Target, an AraC effector-binding domain-containing protein from Bacillota: MDYKIIEKDSFTVMGASKTFKYDSAKTEIPKFWLEVHQPEKKKGVCGMYGISIDESMGSDEFEYLIADNYNPAAEIPEGFVTKVIPAYTWAVFACRGGMPRSLQDVNKKIFSEWLPNSKDYEIAAGYNIEMYSDPAKYTKGIQDEKYYSEIWIPVKKK

Starting design, a 64-residue minibinder: MSSALKKLEKRAYSQIFAAIAYFLYKDVLRERGKKDELTEEDEEEVNKRMDELEKEFDKILDEI

In silico complex, binder last:
Amino acid sequence: MDYKIIEKDSFTVMGASKTFKYDSAKTEIPKFWLEVHQPEKKKGVCGMYGISIDESMGSDEFEYLIADNYNPAAEIPEGFVTKVIPAYTWAVFACRGGMPRSLQDVNKKIFSEWLPNSKDYEIAAGYNIEMYSDPAKYTKGIQDEKYYSEIWIPVKKK
Amino acid sequence: MSSALKKLEKRAYSQIFAAIAYFLYKDVLRERGKKDELTEEDEEEVNKRMDELEKEFDKILDEI
């Protein structure tokens, strides 16, 4: 599995945030993506990152952000927020191929193989970051066989 | 796998699936030569592609 371990300081993202229950996430988060990008609200978040947060891993709810890197020189659109992502060691998994299959395959291996079998690392907190490349760079958009995305899992040494 | 890790795994699948709606919308915008907004007819194409992907996603959730 293609991954790297990255030490990263805290960083700030800017975007839309909403709280979801685990039981309804499948049906509700897609609506959130469409709401954020409605034409009358189109303002400055591309959605480079989808970020889910249940920091203790013990809640029945989680915060979800559709976000980009924060640019302090830019205006924050009405209704959007900034969020500081804490400093962590990240396992960053490369996902190569069209969405959703490339990310689904990597996610399966993370939870069924990598995390259970890792001798060095365990999950540090209930963050999950998905980084999405700009589909406009690909002839076939998100279905392009060369499409690139990432899954980031915060880890700590055992 | 712990119940916490299973919960996080399912969340990640929902997260992957959720982003697809928007990205399909953007793909159809580009295919149809639109800059900002799809017609209702174009949005039906997005919904059709989403419905096909949702069937595959439901199979994955049933496996975990």

The site combines nonpolar patches around target Trp33, Met99 and Phe111 with strands bearing the polar Ser52, Asn128 and Glu130. Binder helix 1 runs across it, placing Leu8 on target Phe111, Arg11 and Gln15 against the strands, and Phe23 beside target Trp33 and Met99. Helix 2 adds contacts with target Lys26, Pro100 and Gln104. All structures and outcomes here are computed predictions, and none comes from an assay. Each candidate is compared with its parent, the best design so far.

Ala12Tyr, in helix 1, ranks far worse than the starting design. The alanine only grazes target Asn107, Asn128 and Glu130, whereas tyrosine presses against target Asn107, Phe111, Asn128 and Ile153. Binder Leu5 and Leu8 lose contacts, suggesting that the ring fits only by displacing the helix.

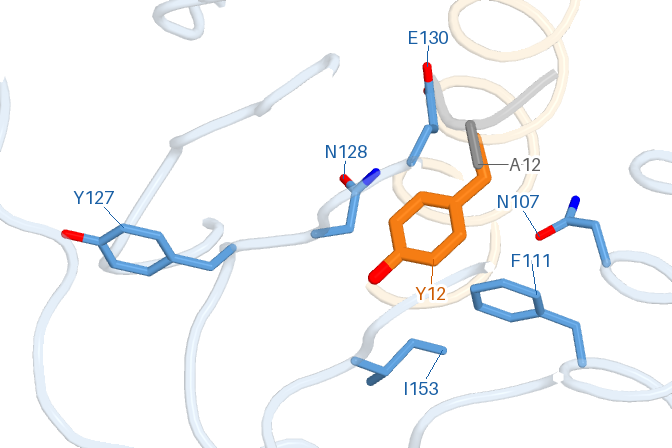
Ala12Tyr, with the old side chain in gray, the new one in orange, and target residues including Asn107, Phe111 and Asn128 in blue. In every panel, a dashed line is a polar contact in that particular model; the description keeps to bonds found in a majority of the models.

Leu5Ile + Glu9Phe + Ala18Met greatly reduces predicted binding. In the parent, Leu5 rests on target Ile123, Glu9 on target Phe111, and Ala18 on target Ile29 and Pro30. The candidate cannot be placed reliably on the target. Crowding at position 18 is one possible cause, but the mutations are not separated.

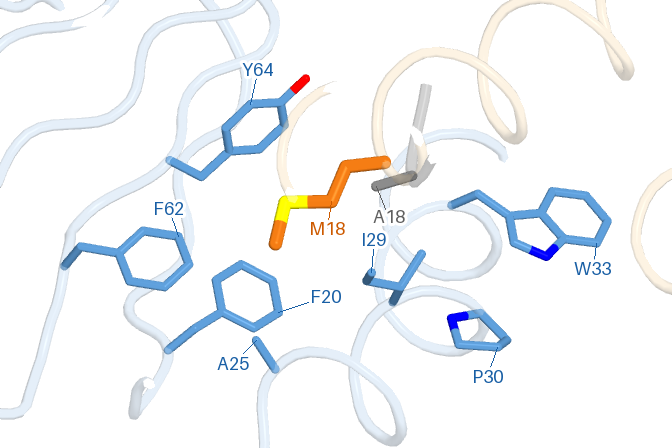
Ala18Met among target Ala25, Ile29, Pro30, Trp33 and Tyr64.

Ala19Pro ranks better and becomes the parent. Proline keeps the alanine's contacts with target Trp33 and Tyr132 and also reaches target Met99. Although proline usually strains a helix, its compact ring may fill this nonpolar recess well enough to offset the cost.

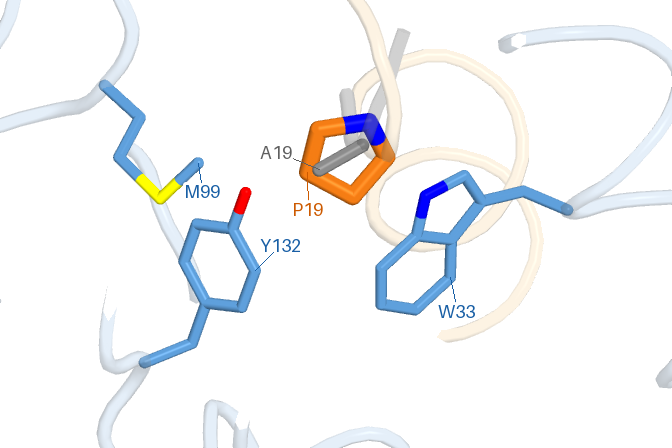
Ala19Pro beside target Trp33, Met99 and Tyr132.

With Arg11Leu + Gln15Phe + Leu53Trp, predicted binding is sharply reduced, and no dependable binding mode emerges. The parent's Arg11 hydrogen-bonds to target Tyr22, Asn128 and the Gly126 backbone, and its Gln15 to target Ser52. Leucine and phenylalanine side chains cannot make these bonds, a likely cost, although the bulkier residue at binder position 53, by target Pro100, may contribute.

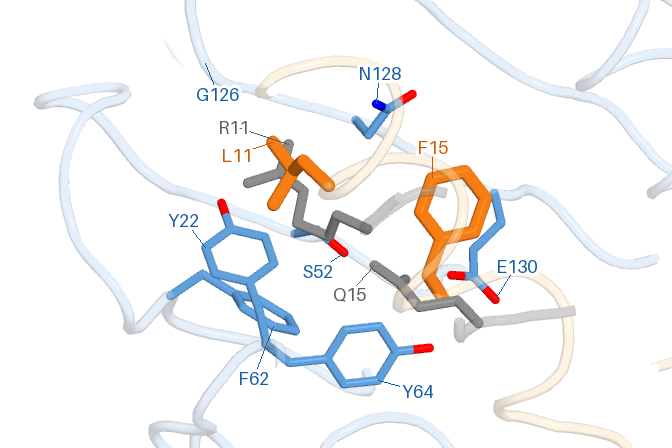
Arg11Leu + Gln15Phe with target Tyr22, Ser52, Tyr64, Gly126 and Asn128.

Ala4Trp + Ile20Phe + Arg49Gln + Leu53Tyr ranks about level with the parent, which is kept. Trp4 reaches target Met57 and Ile123 where alanine has no steady partner, Phe20 adds target Pro100, and Tyr53 hydrogen-bonds to target Gln143. Position 49 stays marginal. Losses at binder Leu5 and Ile16 may offset the additions.

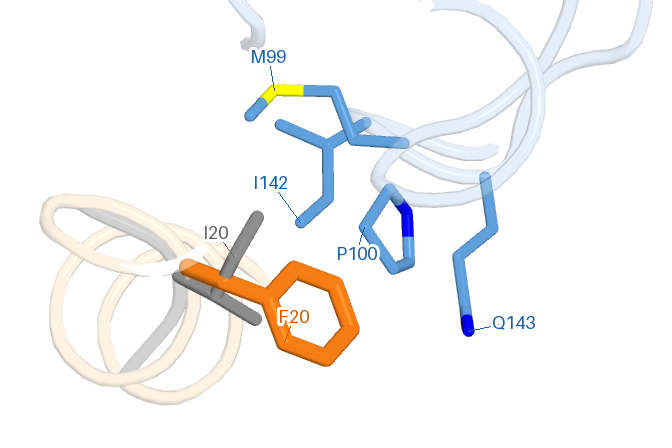
Ile20Phe with target Met99, Pro100, Ile142 and Gln143.

Lys7Met + Glu9Tyr + Ala18Ile + Pro19Leu ranks far worse. It removes the charge that pairs with target Asp54, puts a ring at the position facing target Phe111, and enlarges two neighboring residues near target Trp33. Any of these could matter, and the modelled complex is too uncertain to distinguish them.

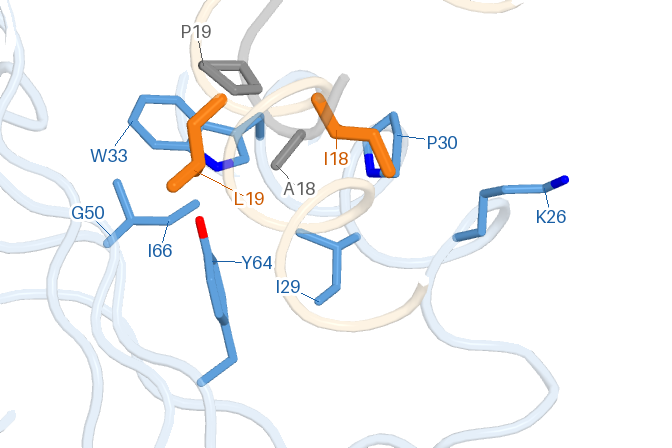
Pro19Leu + Ala18Ile, overlaid on the parent's pose, with target Ile29, Pro30, Trp33 and Tyr64.

Ala4Leu leaves predicted binding essentially unchanged and is not retained. Leucine gains a contact with target Met57 that alanine lacks, but binder Leu8 loses its own, so one contact may simply replace another.

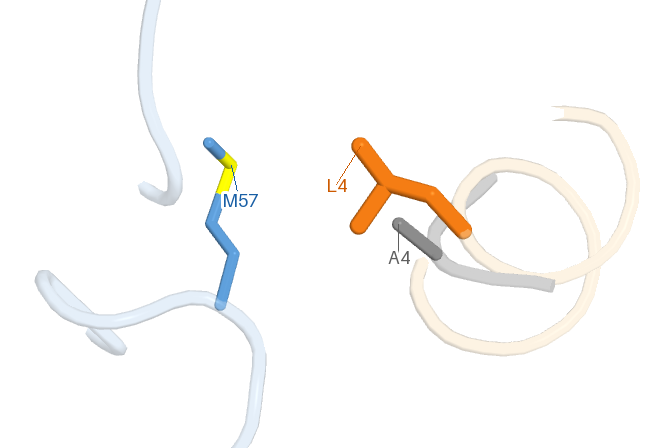
Ala4Leu beside target Met57.

For Pro19Phe, predicted binding is greatly reduced. Phenylalanine keeps the proline's partners, target Trp33, Met99 and Tyr132, and extends to target Ile142. However, binder Phe23 leaves target Met99 and binder Asp27 leaves target Gly141. The large ring appears to intrude on the packing of the following helical turns.

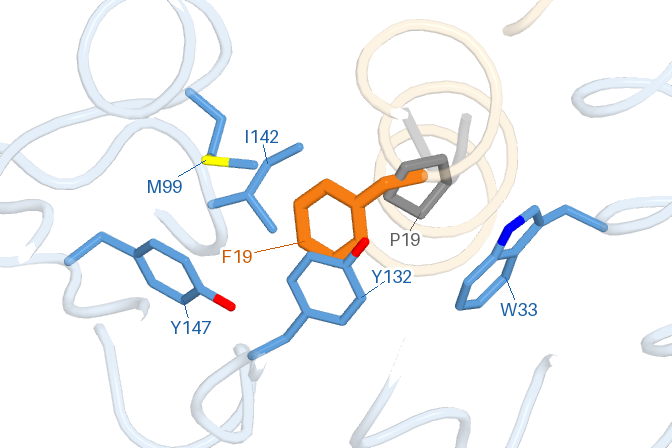
Pro19Phe with target Trp33, Met99, Tyr132 and Ile142.

Arg11Ala + Tyr22Thr + Phe23Trp + Arg49Leu ranks far worse, with no trustworthy placement on the target. It removes the Arg11 hydrogen bonds, shortens binder Tyr22 where it lies against target Trp33 and His37, and enlarges the closely surrounded Phe23. These are likelier causes than losing Arg49, which only brushes target Gln143, but none is isolated.

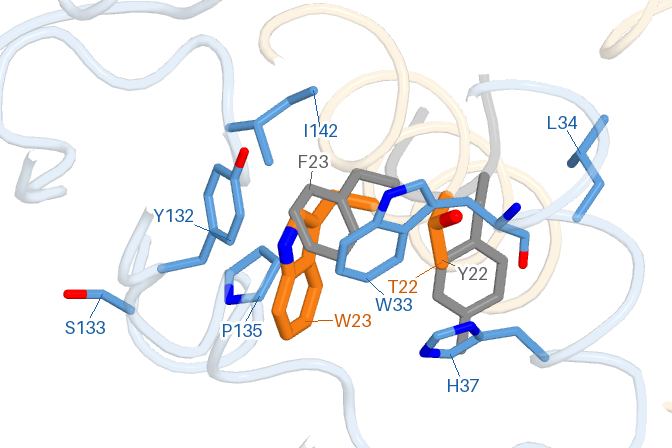
Phe23Trp + Tyr22Thr with target Trp33, His37, Tyr132, Pro135 and Ile142.

Phe17Met + Ala18Gly + Ile60Arg improves predicted binding and is carried forward. Met17 keeps the phenylalanine's contact with target Pro100, and Gly18, like alanine, only skims target Ile29, Pro30 and Trp33. On helix 2, where Ile60 rests on target Gln104, arginine instead forms a salt bridge with target Asp105 and lies against target Arg101 despite their like charges. The salt bridge and extra clearance at position 18 are both plausible contributors.

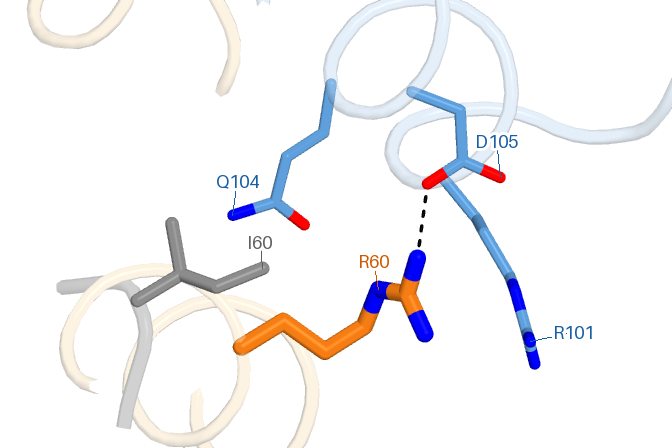
Ile60Arg with target Arg101, Gln104 and Asp105.

Lys7Arg + Ile16Ser + Ala21Glu ranks about the same as the new parent and is set aside. Arg7 reproduces the lysine's contacts with target Tyr22 and the Ser59 backbone, and position 21 stays on target Leu34. Ser16 gives up the isoleucine's packing against target Pro100 but hydrogen-bonds to target Gln104 and, through its backbone, to target Glu130. This may be an even exchange.

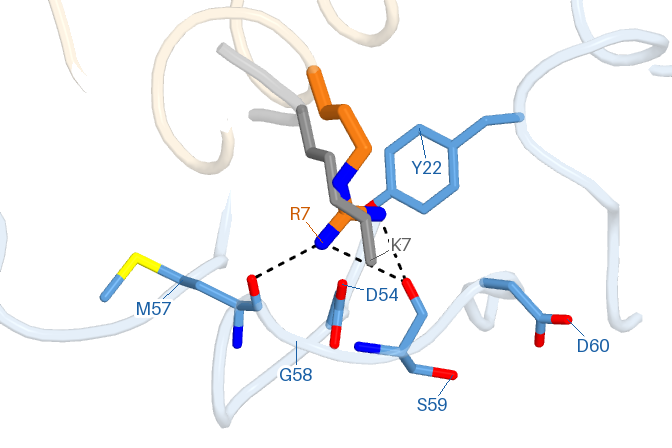
Lys7Arg with target Tyr22, Asp54, Met57 and Ser59.

Predicted binding is reduced with Gly18Tyr + Pro19Gly + Ala21Thr. Tyr18 makes fuller contact than glycine, meeting target Ala25, Ile29 and Tyr64, while Thr21 remains on target Leu34. Gly19 loses most of the proline's packing against target Trp33 and Tyr132. Added bulk at position 18, a vacancy at 19, or both could account for the decline.

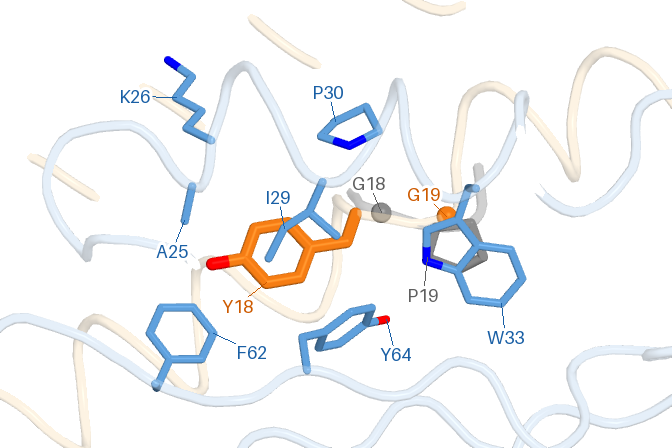
Gly18Tyr + Pro19Gly with target Ala25, Ile29, Trp33 and Tyr64.

Ala4Leu, now made on the current parent, ranks about the same and is again not kept. Both alanine and leucine make only glancing contact with target Met57, consistent with a position at the rim of the interface.

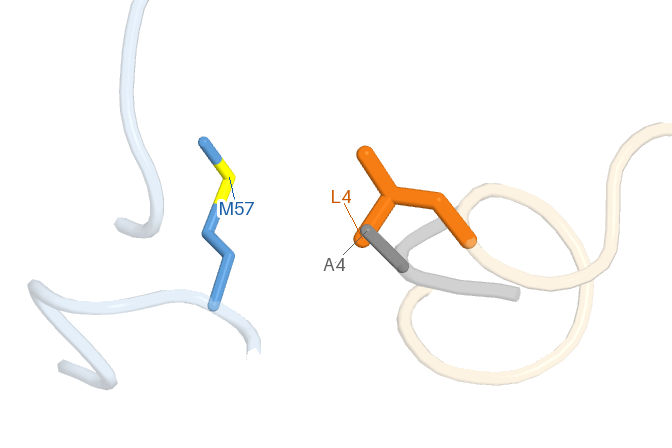
Ala4Leu near target Met57.

Gly18Glu + Arg49Gln + Leu61Lys ranks far worse. Unlike glycine, Glu18 presses on target Ile29 and Pro30, a nonpolar surface likely to disfavor a carboxylate. Lys61 also loses the leucine's contact with target Lys26, possibly through charge repulsion, so the cause is not settled. Position 49 remains at the edge of target Gln143.

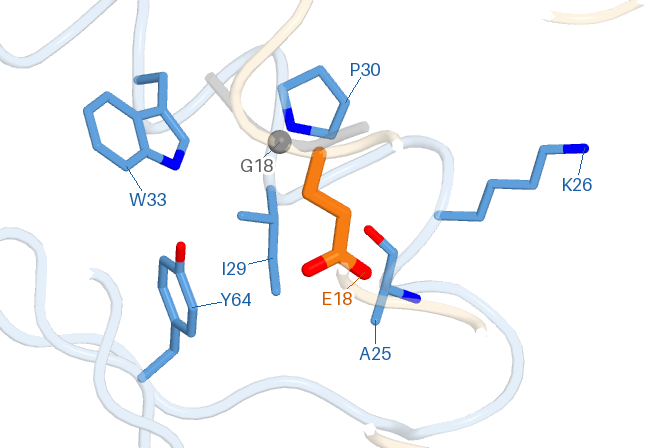
Gly18Glu with target Lys26, Ile29, Pro30 and Trp33.

Glu9Tyr + Ile20Leu + Leu53His reduces predicted binding. Tyr9 extends the glutamate's contact with target Phe111 to target Asn107 and Lys108. Leu20, however, loses target Met99 and Ile142, and His53 loses target Gln143, leaving both on target Pro100 alone. Thinner packing here may outweigh any gain at position 9.

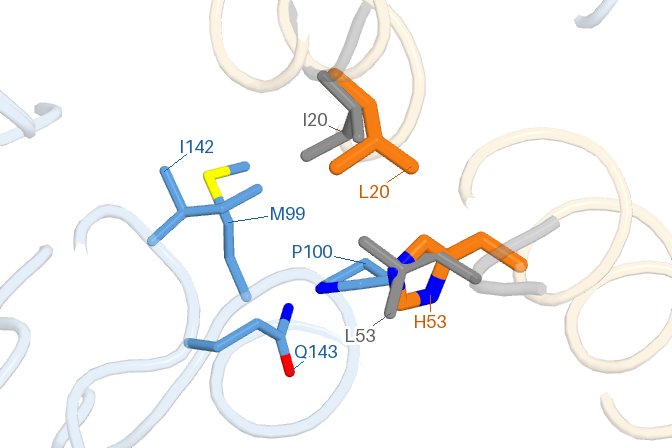
Ile20Leu + Leu53His with target Met99, Pro100, Ile142 and Gln143.

Lys7Arg + Glu9Leu + Ile16Ser + Asp58Asn ranks better and replaces the parent. Arg7 adds a salt bridge with target Asp54 and a hydrogen bond to the target Met57 backbone. Leu9 covers target Asn107, Lys108 and Phe111, where glutamate meets only the aromatic ring. Ser16 again bonds to target Gln104, while Asn58 gives up a salt bridge with target Lys26. Since Lys7Arg + Ile16Ser is neutral alongside Ala21Glu, better packing by Leu9 is a reasonable explanation, although Asn58 or the retention of Ala21 could also matter.

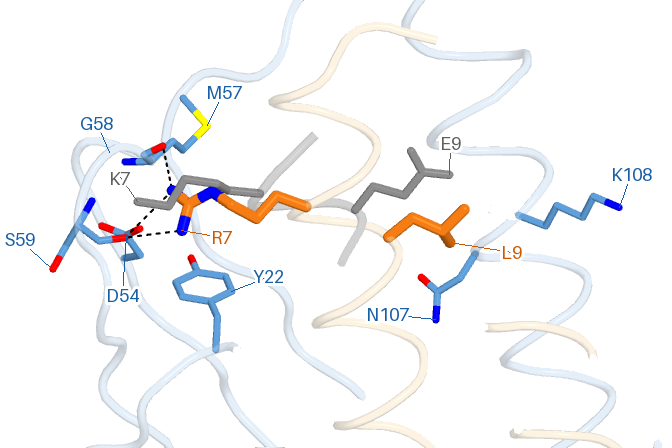
Lys7Arg + Glu9Leu with target Tyr22, Asp54, Met57, Ser59, Asn107 and Lys108.

This candidate is the best overall, ranking far better than the starting design, with a confidently predicted interface. It carries Lys7Arg + Glu9Leu + Ile16Ser + Phe17Met + Ala18Gly + Ala19Pro + Asp58Asn + Ile60Arg.

Final design: MSSALKRLLKRAYSQSMGPIAYFLYKDVLRERGKKDELTEEDEEEVNKRMDELEKEFNKRLDEI

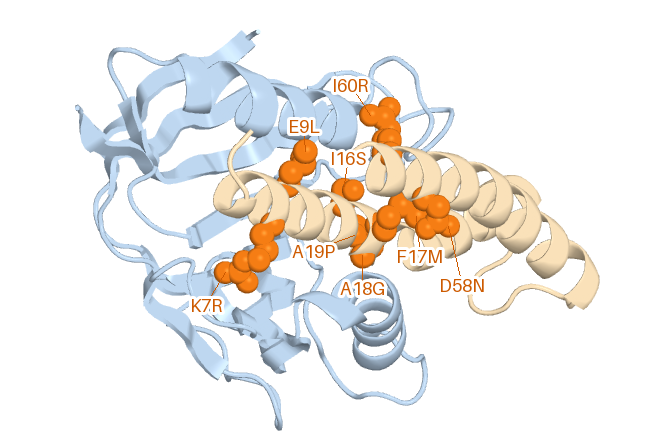
The final complex, with the target in pale blue, the binder in pale orange, and side chains that differ from the start as orange spheres.

The predictions favor a binder whose main helix matches polar side chains to the target's strands and nonpolar ones to the flanking patches. Binder Arg11 and Gln15 supply the central hydrogen bonds, to target Tyr22, Ser52 and nearby backbone. On one side, binder Leu8 and Leu9 cover target Phe111, and a basic residue at position 7 faces target Asp54. On the other, binder Ile20, Tyr22 and Phe23 cover the patch formed by target Trp33, Met99 and Ile142. The best design also pairs Ser16 with target Gln104 and Arg60 with target Asp105. These preferences rest on modelled contacts and, where tested, combined mutations.

Single mutations give the clearest guidance: binder position 12 favors alanine over tyrosine, position 19 favors compact proline over alanine or phenylalanine, and position 4 gains nothing from leucine. Position 18 appears to need glycine or alanine, since every candidate with a larger residue there ranks worse, though always alongside other mutations. The predictions argue against bulk at positions 12, 18 and 19, removal of the polar groups at 11 and 15, and new contacts made at the expense of neighboring ones.